# Tuning a nanobody against a Flavobacteriaceae electron transfer flavoprotein

The target is an electron transfer flavoprotein from Flavobacteriaceae, or possibly one domain of it. The binder is a 118-residue nanobody.

Target sequence: MTKLFKYSALVFLMLFLSQGAFSQSLKKGKWDKQNKSISGSWEITKKSDGTYIVLSDDFKTKKAPDLKLFLSKKQASSVNGKNATKDAVFVAKLKSPKGGQSYKIPSNINIDDYTSLLIHCEKYSIFWGGGNL

Starting nanobody: QVQLVESGGGLVRPGGSLRLSCAASGSINDDFILGWYRQAPGKQRELVARIIEDEPIIYADSVKGRFTISRDNAKNAVYLQMNSLKPEDTAVYYCNAIYILGDGKDYWGQGTQVTVSS

Co-folded model of the target and the binder:
């Protein structure tokens, strides 16, 4: 009884620690293409409940009315305001123009199908910048 | 704060040319969308041409190949060269500047009349 309980508790604790510690960086980069200034970096992180886009704590860009994150099948260098949403999927509205931020990628989206992460002002059709995955 | 003043409107025969100028008070920089809009009687205001740093220039389909927008940063000015004018181009032409940072701020001139008539 005591030996089996100790092994069960240890195994249960190891499973909890494994699940609670699961966070795997899949990709990371900077904003290689910047039509507007963007500081910081981005990371694609797999967690136990899904895949996330994570913006670094030093992320900063200027505030604008309608900044949005997209995943695009285009290279960032080939994007402009007219084509930014073509062959792309909307991820989220930008929560803040500065600071660390996290965005859960919808589960039906496979990150490996996409070439770049974009910040785009959809209201004015102005490509802010992007980084290739 | 930006104030915009249009000039260069007038009466012109079909096939003629006009050059509109827009003088800005205060600095306009690469963080502005600069444009020309027009409003014909009984119609809504429509975009004619738009220019912004690092983006393709946008023209209304009805003016492509005939109109050219440009800017002169040294003179703090925006221009619209209008060639091969048609009666359908008759409208009040407005200069517009949009500051794209922050919450967005629109600036409009009072307009200049363009009349294309035989």
């Amino acid at each position: 009884m005591t030996k089996l309980f100790k092994y069960s508790a240890l195994v249960f604790l190891m499973l909890f620690l494994s699940q609670g510690a699961f966070s795997q960086s899949l990709k990371k980069g900077k904003w290689d293409k910047q039509n507007k200034s963007i500081s910081g970096s981005w990371e694609i992180t797999k967690k136990s409940d899904g895949t996330y886009i994570v913006l670094s704590d030093d992320f900063k860009t200027k505030k604008a009315p309608d900044l949005k994150l997209f995943l695009s099948k285009k290279q960032a260098s080939s994007v402009n305001g007219k084509n930014a949403t073509k062959d792309a999927v909307f991820v989220a509205k930008l929560k803040s123009p500065k600071g660390g931020q996290s965005y859960k990628i919808p589960s039906n989206i496979n990150i490996d199908d996409y070439t770049s992460l974009l910040i785009h002002c959809e209201k004015y059709s102005i490509f802010w910048g992007g980084g290739n995955l | 704060q930006v104030q915009l003043v249009e000039s260069g409107g007038g009466l012109v025969r079909p096939g003629g040319s006009l050059r509109l100028s827009c003088a800005a008070s205060g600095s306009i920089n690469d963080d502005f969308i600069l444009g020309w809009y027009r409003q014909a009687p009984g119609k809504q205001r429509e975009l004619v041409a738009r220019i912004i740093e690092d983006e393709p220039i946008i023209y209304a389909d009805s003016v492509k190949g005939r109109f050219t927008i440009s800017r002169d940063n040294a003179k703090n000015a925006v221009y619209l060269q209008m060639n091969s004018l048609k009666p359908e181009d008759t409208a009040v032409y407005y200069c517009n500047a949009i500051y794209i940072l922050g919450d967005g701020k629109d600036y409009w001139g009072q307009g200049t009349q363009v009349t294309v008539s035989s």

Numbering runs sequentially along each chain and follows no antibody scheme. The site on the target centres on a strand from Ser125 to Trp128 and the helical Tyr124 just before it. Around them lie lysine-bearing loops: Asn35 and Lys36, Lys62 to Pro65, and Asn80 to Lys82. All three of the nanobody's CDR loops reach this surface.

Every structure and change in binding described here is computed, not measured. Each step modifies the best design so far, the parent, and is compared with it.

## Step 1: I52R and D54G

In this binder, I52R with D54G is predicted to boost binding. Both sit in CDR2. Arg52 rests against the target's Ile126, as isoleucine did, but brings its positive charge near the target's Lys36. Gly54 only grazes the target's Asn35, against which aspartate packed, and the binder's Lys64 now approaches the like-charged target Lys82.

These contacts do not explain the gain, and neither replacement can be credited alone. Both go forward into the new parent.

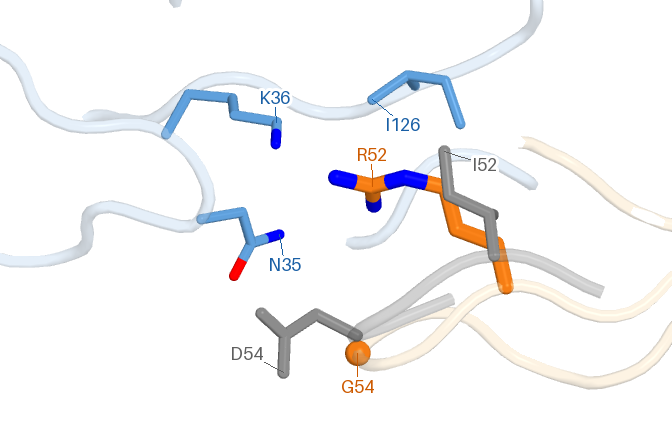
I52R and D54G beside the target's Asn35, Lys36 and Ile126, with old side chains gray, new ones orange and target residues blue. Here and below, any dashes link polar atoms that lie close in one sampled model; the description keeps to bonds found in a majority of the models.

## Step 2: D103E

In this model, D103E appears to leave the binder better at binding the target. Asp103, in CDR3, formed a salt bridge with the target's Lys63. The longer glutamate gives that up and just brushes the target's Pro65 and Tyr124. Exposed salt bridges often contribute little, since water competes for both charges, but the source of the improvement is unclear. Glu103 is kept.

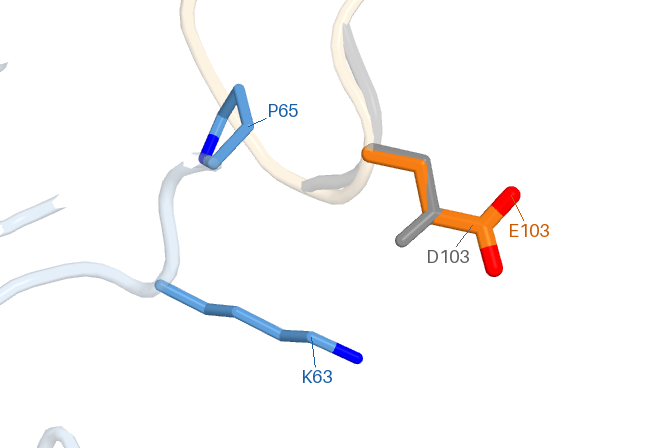
D103E with the target's Lys63 and Pro65.

## Step 3: L101W

Should L101W be adopted, the target is expected to be held far more weakly. Leu101 in CDR3 lies against the target's Lys62 and Trp128, whereas the tryptophan variant cannot be placed on the target with confidence. The indole may be too large for that space, though there is no reliable structure to check. Leucine stays.

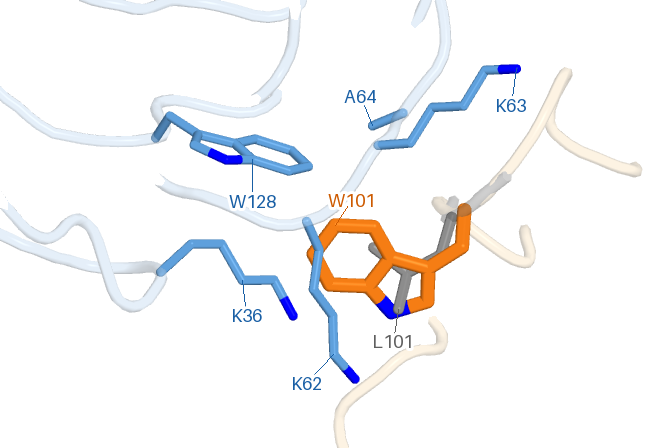
L101W among the target's Lys36, Lys62, Lys63, Ala64 and Trp128.

## Step 4: R52F

The predicted affinity conferred by R52F exceeds that of the parent. Phenylalanine keeps the contact with the target's Ile126 and also packs against its Lys36, where arginine set one positive charge beside another. A lysine's hydrocarbon stem is a good partner for an aromatic ring, so the gain plausibly combines better packing with less repulsion.

Elsewhere, the binder's Asp30 regains a backbone hydrogen bond to target Lys36, its Glu55 settles against target Asn80, and its Lys64 moves away from target Lys82. Phe52 joins Gly54 and Glu103 in the parent.

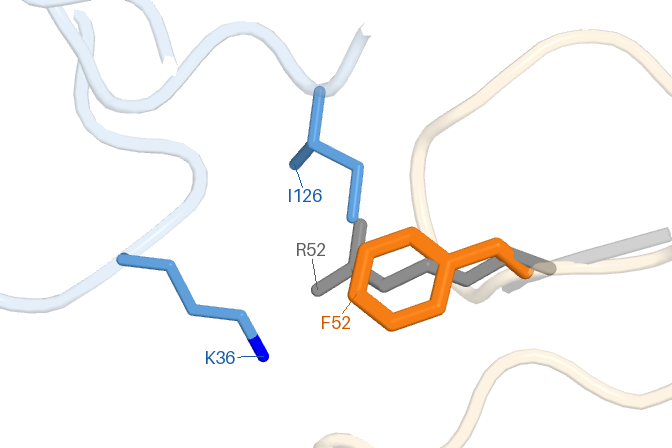
R52F next to the target's Lys36 and Ile126.

## Step 5: N29D and D106E

In this binder, N29D with D106E makes no appreciable difference to predicted binding. Neither position 29 in CDR1 nor position 106 in CDR3 touches the target consistently, before or after. An extra negative charge might seem suited to a lysine-rich site, but this one finds no partner. Neither replacement is kept.

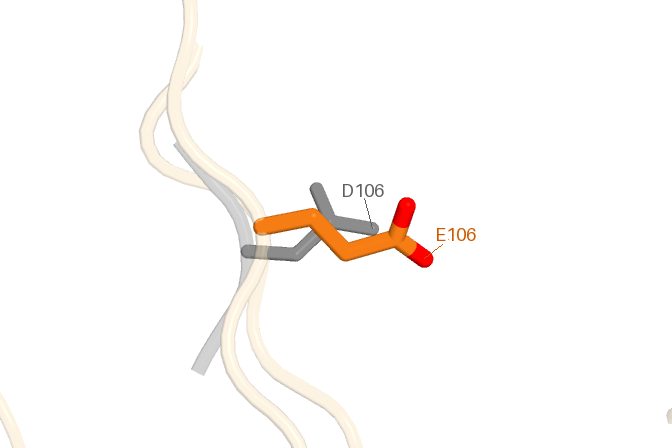
D106E, with no target residue close enough to be drawn.

## Step 6: G54L and G104L

In the model, G54L with G104L appears to leave the binder much worse at binding the target. The parent's Gly54 skims the target's Asn35, and its Gly104, in CDR3, skims the target's Pro65 and Tyr124. With leucine at both, no dependable binding arrangement emerges. Glycine fits tight spaces and allows backbone angles that leucine disfavors, so crowding or loop strain at either position could be responsible. Both glycines remain.

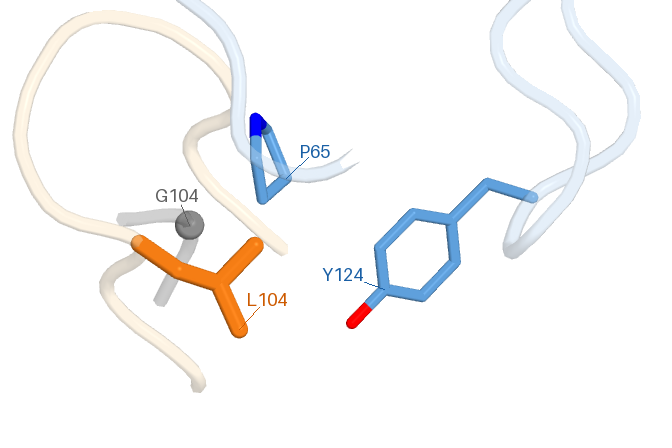
G104L near the target's Pro65 and Tyr124.

## Step 7: L101V

With L101V, the target is predicted to be held more weakly. The shorter valine loses leucine's contact with the target's Trp128 and only grazes its Lys62 and Lys63. The binder's Asp31 gains packing against target Lys62, apparently too little to compensate. Taken with the tryptophan result, this suggests that position 101 needs enough reach without too much bulk. Leu101 is retained.

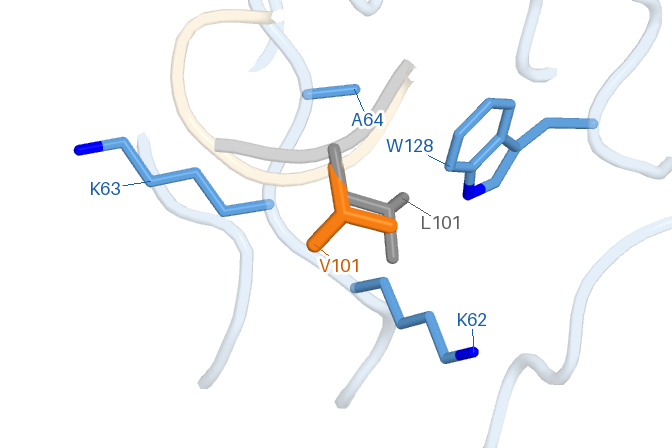
L101V with the target's Lys62, Lys63, Ala64 and Trp128.

## Step 8: I100V

The computed affinity with I100V roughly equals that of the parent. Ile100 in CDR3 spans the target's Tyr124, Ile126 and Trp128. Valine, one carbon smaller, still meets Tyr124 and Ile126 but falls short of Trp128, while the binder's Arg50 gains a hydrogen bond to the backbone of target Ser125. Either the lost contact matters little or the new bond offsets it. The parent keeps isoleucine.

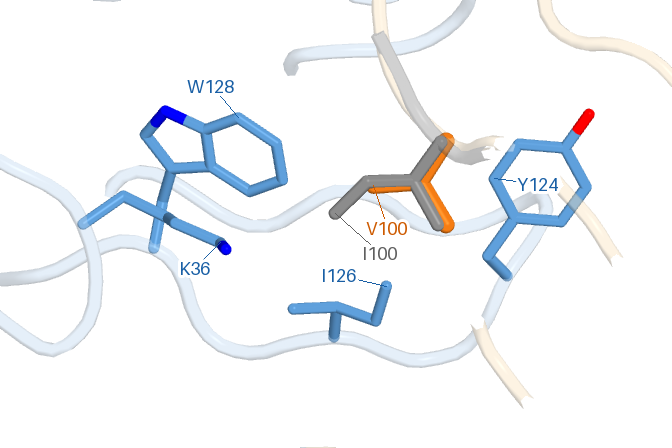
I100V among the target's Lys36, Tyr124, Ile126 and Trp128.

## Step 9: D106E

On its own, D106E does not noticeably alter this binder's predicted binding. Neither acid makes a lasting contact with the target, so the longer side chain has nothing to engage. This suggests that step 5 was not hiding two opposing effects. Asp106 stays.

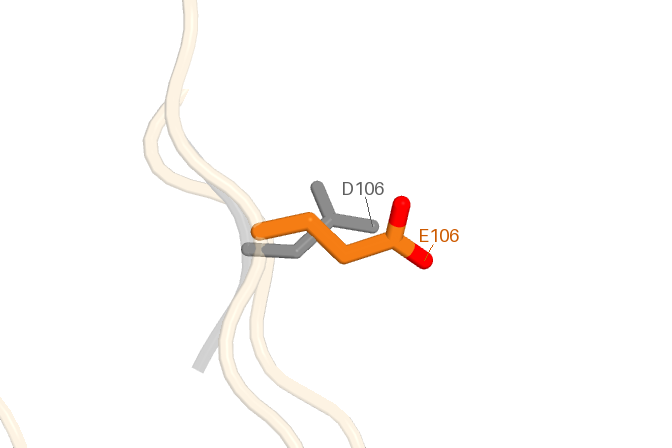
The single replacement D106E, with no target residue near enough to show.

## Step 10: E55Q and P56N

In this model, E55Q with P56N appears to make the binder far worse at binding the target. In the parent's CDR2, Glu55 hydrogen-bonds to the backbone of the target's Gly81 and Phe127, and both it and Pro56 rest on target Asn80. In the variant the nanobody shifts, leaving Gln55 against target Gln34 and Asn56 against target Ile126.

New contacts form, including a salt bridge from binder Asp61 to target Lys82. However, the binder's Asp30, Ile100 and Leu101 lose their holds on the target's Lys36, Ile126 and Lys62, respectively. The carboxylate may anchor the loop while proline stiffens it, but their roles cannot be separated here. Neither replacement goes forward.

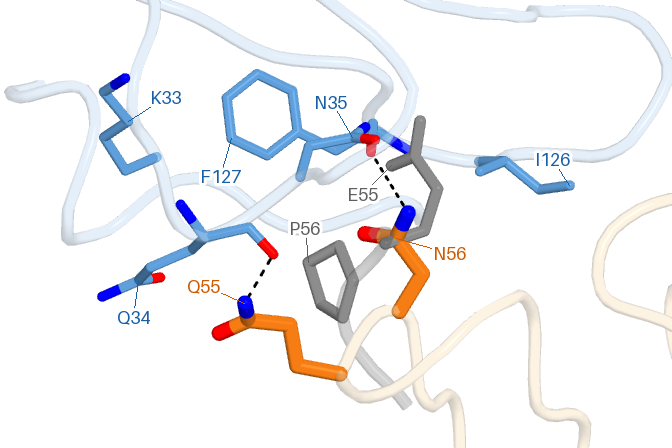
E55Q and P56N, with the old binder laid onto the new pose, near the target's Lys33, Gln34, Asn35, Ile126 and Phe127.

## Step 11: I98V

Should I98V be adopted, the target is expected to be held about as tightly. Both side chains pack against the target's Tyr124 from CDR3, so isoleucine's extra carbon seems dispensable. The binder's Lys64 also drifts back toward target Lys82, with no evident net cost. Ile98 remains.

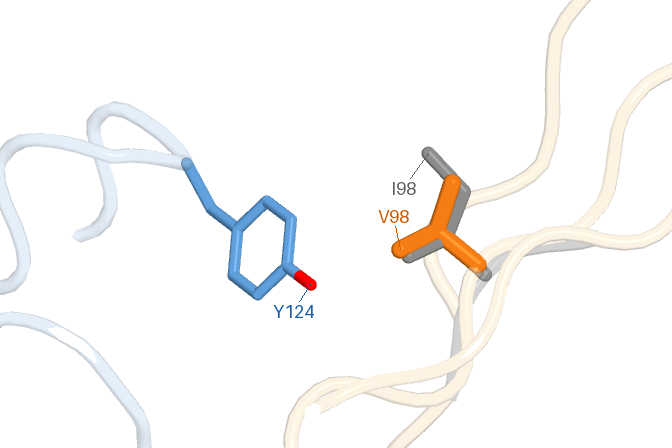
I98V against the target's Tyr124.

## Step 12: G102L

The modelled affinity conferred by G102L about matches the parent's. Gly102 in CDR3 makes a backbone-to-backbone hydrogen bond with the target's Lys63. Leucine preserves it and adds packing on the same lysine, and the binder's Arg50 picks up a bond to the backbone of target Ser125. There is evidently room for this side chain, but the added contacts bring no clear benefit. Glycine is retained.

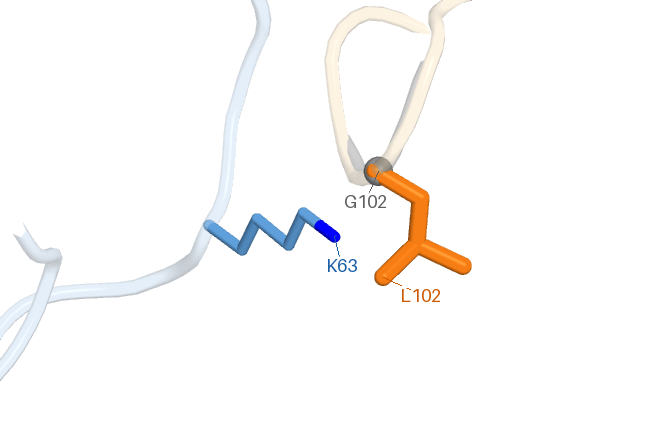
G102L beside the target's Lys63.

## Step 13: I33D and L101F

In this binder, I33D with L101F is predicted to reduce binding sharply. Ile33 in CDR1 covers the target's Tyr124 and Ile126, whereas aspartate scarcely reaches the tyrosine. Phe101 still meets the target's Lys62 and Trp128. The binder also loses Asp30's hydrogen bond and Asp31's salt bridge to target Lys36, along with Glu55's packing on target Asn80.

Putting a charge against a hydrophobic patch is a likely cause, but position 101 is sensitive too, and the larger ring may contribute. Both replacements are dropped.

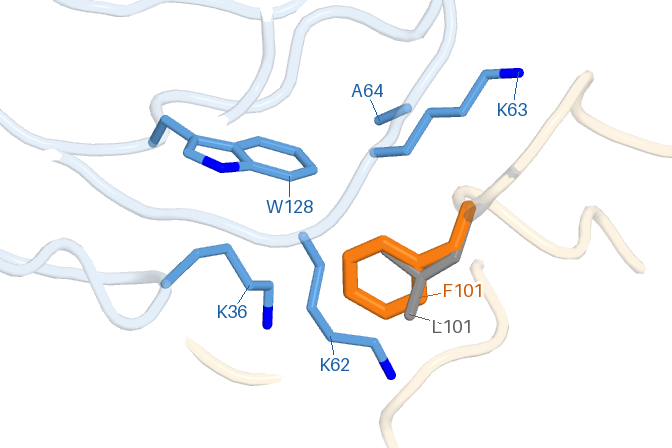
L101F among the target's Lys36, Lys62, Lys63, Ala64 and Trp128.

## Step 14: R50Y and G102V

In the model, R50Y with G102V appears to leave the binder much poorer at binding the target. Tyr50 in CDR2 keeps arginine's hydrogen bond to the backbone of target Tyr124, but Val102 loses the backbone bond to target Lys63. The binder's Glu103 gains packing on target Pro65, while its Glu55 loses packing on target Asn80.

Since leucine is tolerated at 102, size alone is an unlikely explanation. Valine's branching next to the backbone may distort the loop, although R50Y could also be to blame. The parent is unchanged.

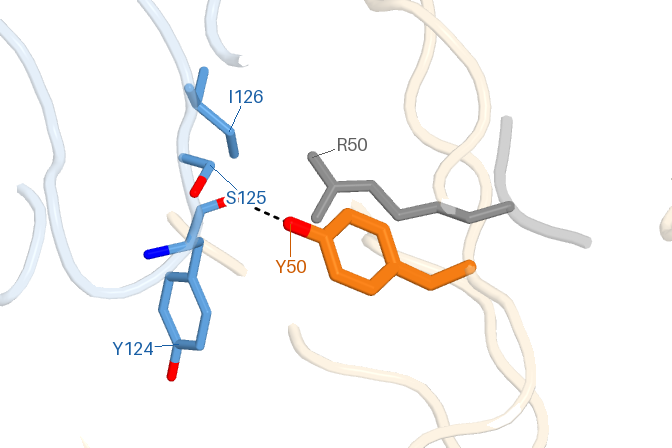
R50Y near the target's Tyr124, Ser125 and Ile126.

## Step 15: I100N

If I100N is adopted, the target is predicted to be held far more weakly. Isoleucine lies across the target's Tyr124, Ile126 and Trp128, and with asparagine the model finds no convincing complex. Because the similarly small valine is tolerated, polarity is the likelier problem: an amide would shed water on this surface with little to bond to in return. Ile100 stays.

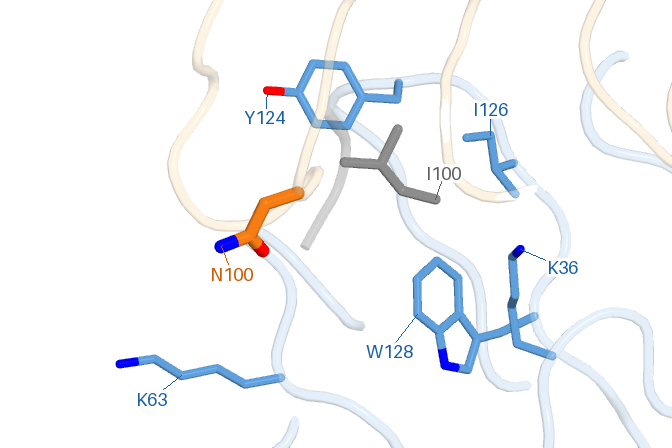
I100N, with the variant laid onto the earlier design's pose, among the target's Lys36, Lys63, Tyr124, Ile126 and Trp128.

## The resulting design

The best design comes from step 4 and differs from the start by I52F (by way of arginine), D54G and D103E. It is predicted to bind far better than the starting nanobody, and its interface is modelled with confidence.

Final nanobody: QVQLVESGGGLVRPGGSLRLSCAASGSINDDFILGWYRQAPGKQRELVARIFEGEPIIYADSVKGRFTISRDNAKNAVYLQMNSLKPEDTAVYYCNAIYILGEGKDYWGQGTQVTVSS

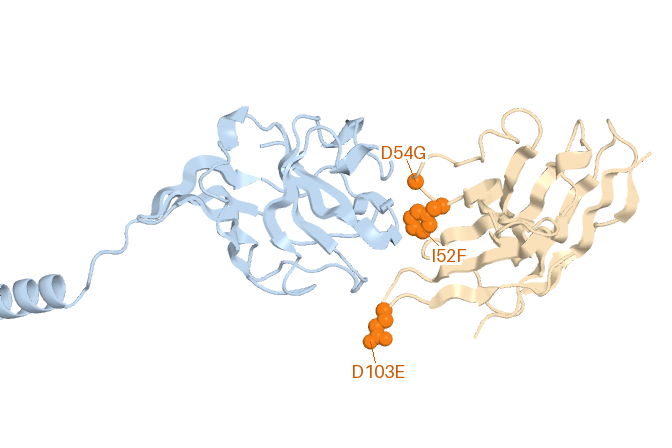
The whole final complex, with the target pale blue, the binder pale orange and side chains that differ from the start as orange spheres.

## What this target wants from a binder

The predictions favor nonpolar cover for the target's Tyr124, Ile126 and Trp128, supplied by binder positions 33, 52, 98, 100 and 101. Phenylalanine suits 52 better than arginine, lying against target Lys36 without repelling it. Isoleucine or valine serves at 98 and 100, and leucine is the best of those tried at 101.

Polar contacts frame this patch in the model. The binder's Asp30 and Asp31 engage target Lys36, and Asp31 also pairs with target Lys62. Its Arg50, Glu55 and Gly102 hydrogen-bond to the target's backbone. Glutamate is preferred to aspartate at 103 despite the lost salt bridge, while the replacements tried at 29 and 106 make little difference.

The predictions argue against asparagine at 100 and against tryptophan or valine at 101. With less certainty about the individual residue, because they come from paired replacements, they also discourage a charge at 33, leucines at 54 and 104, disturbing Glu55 and Pro56, and combining Tyr50 with Val102.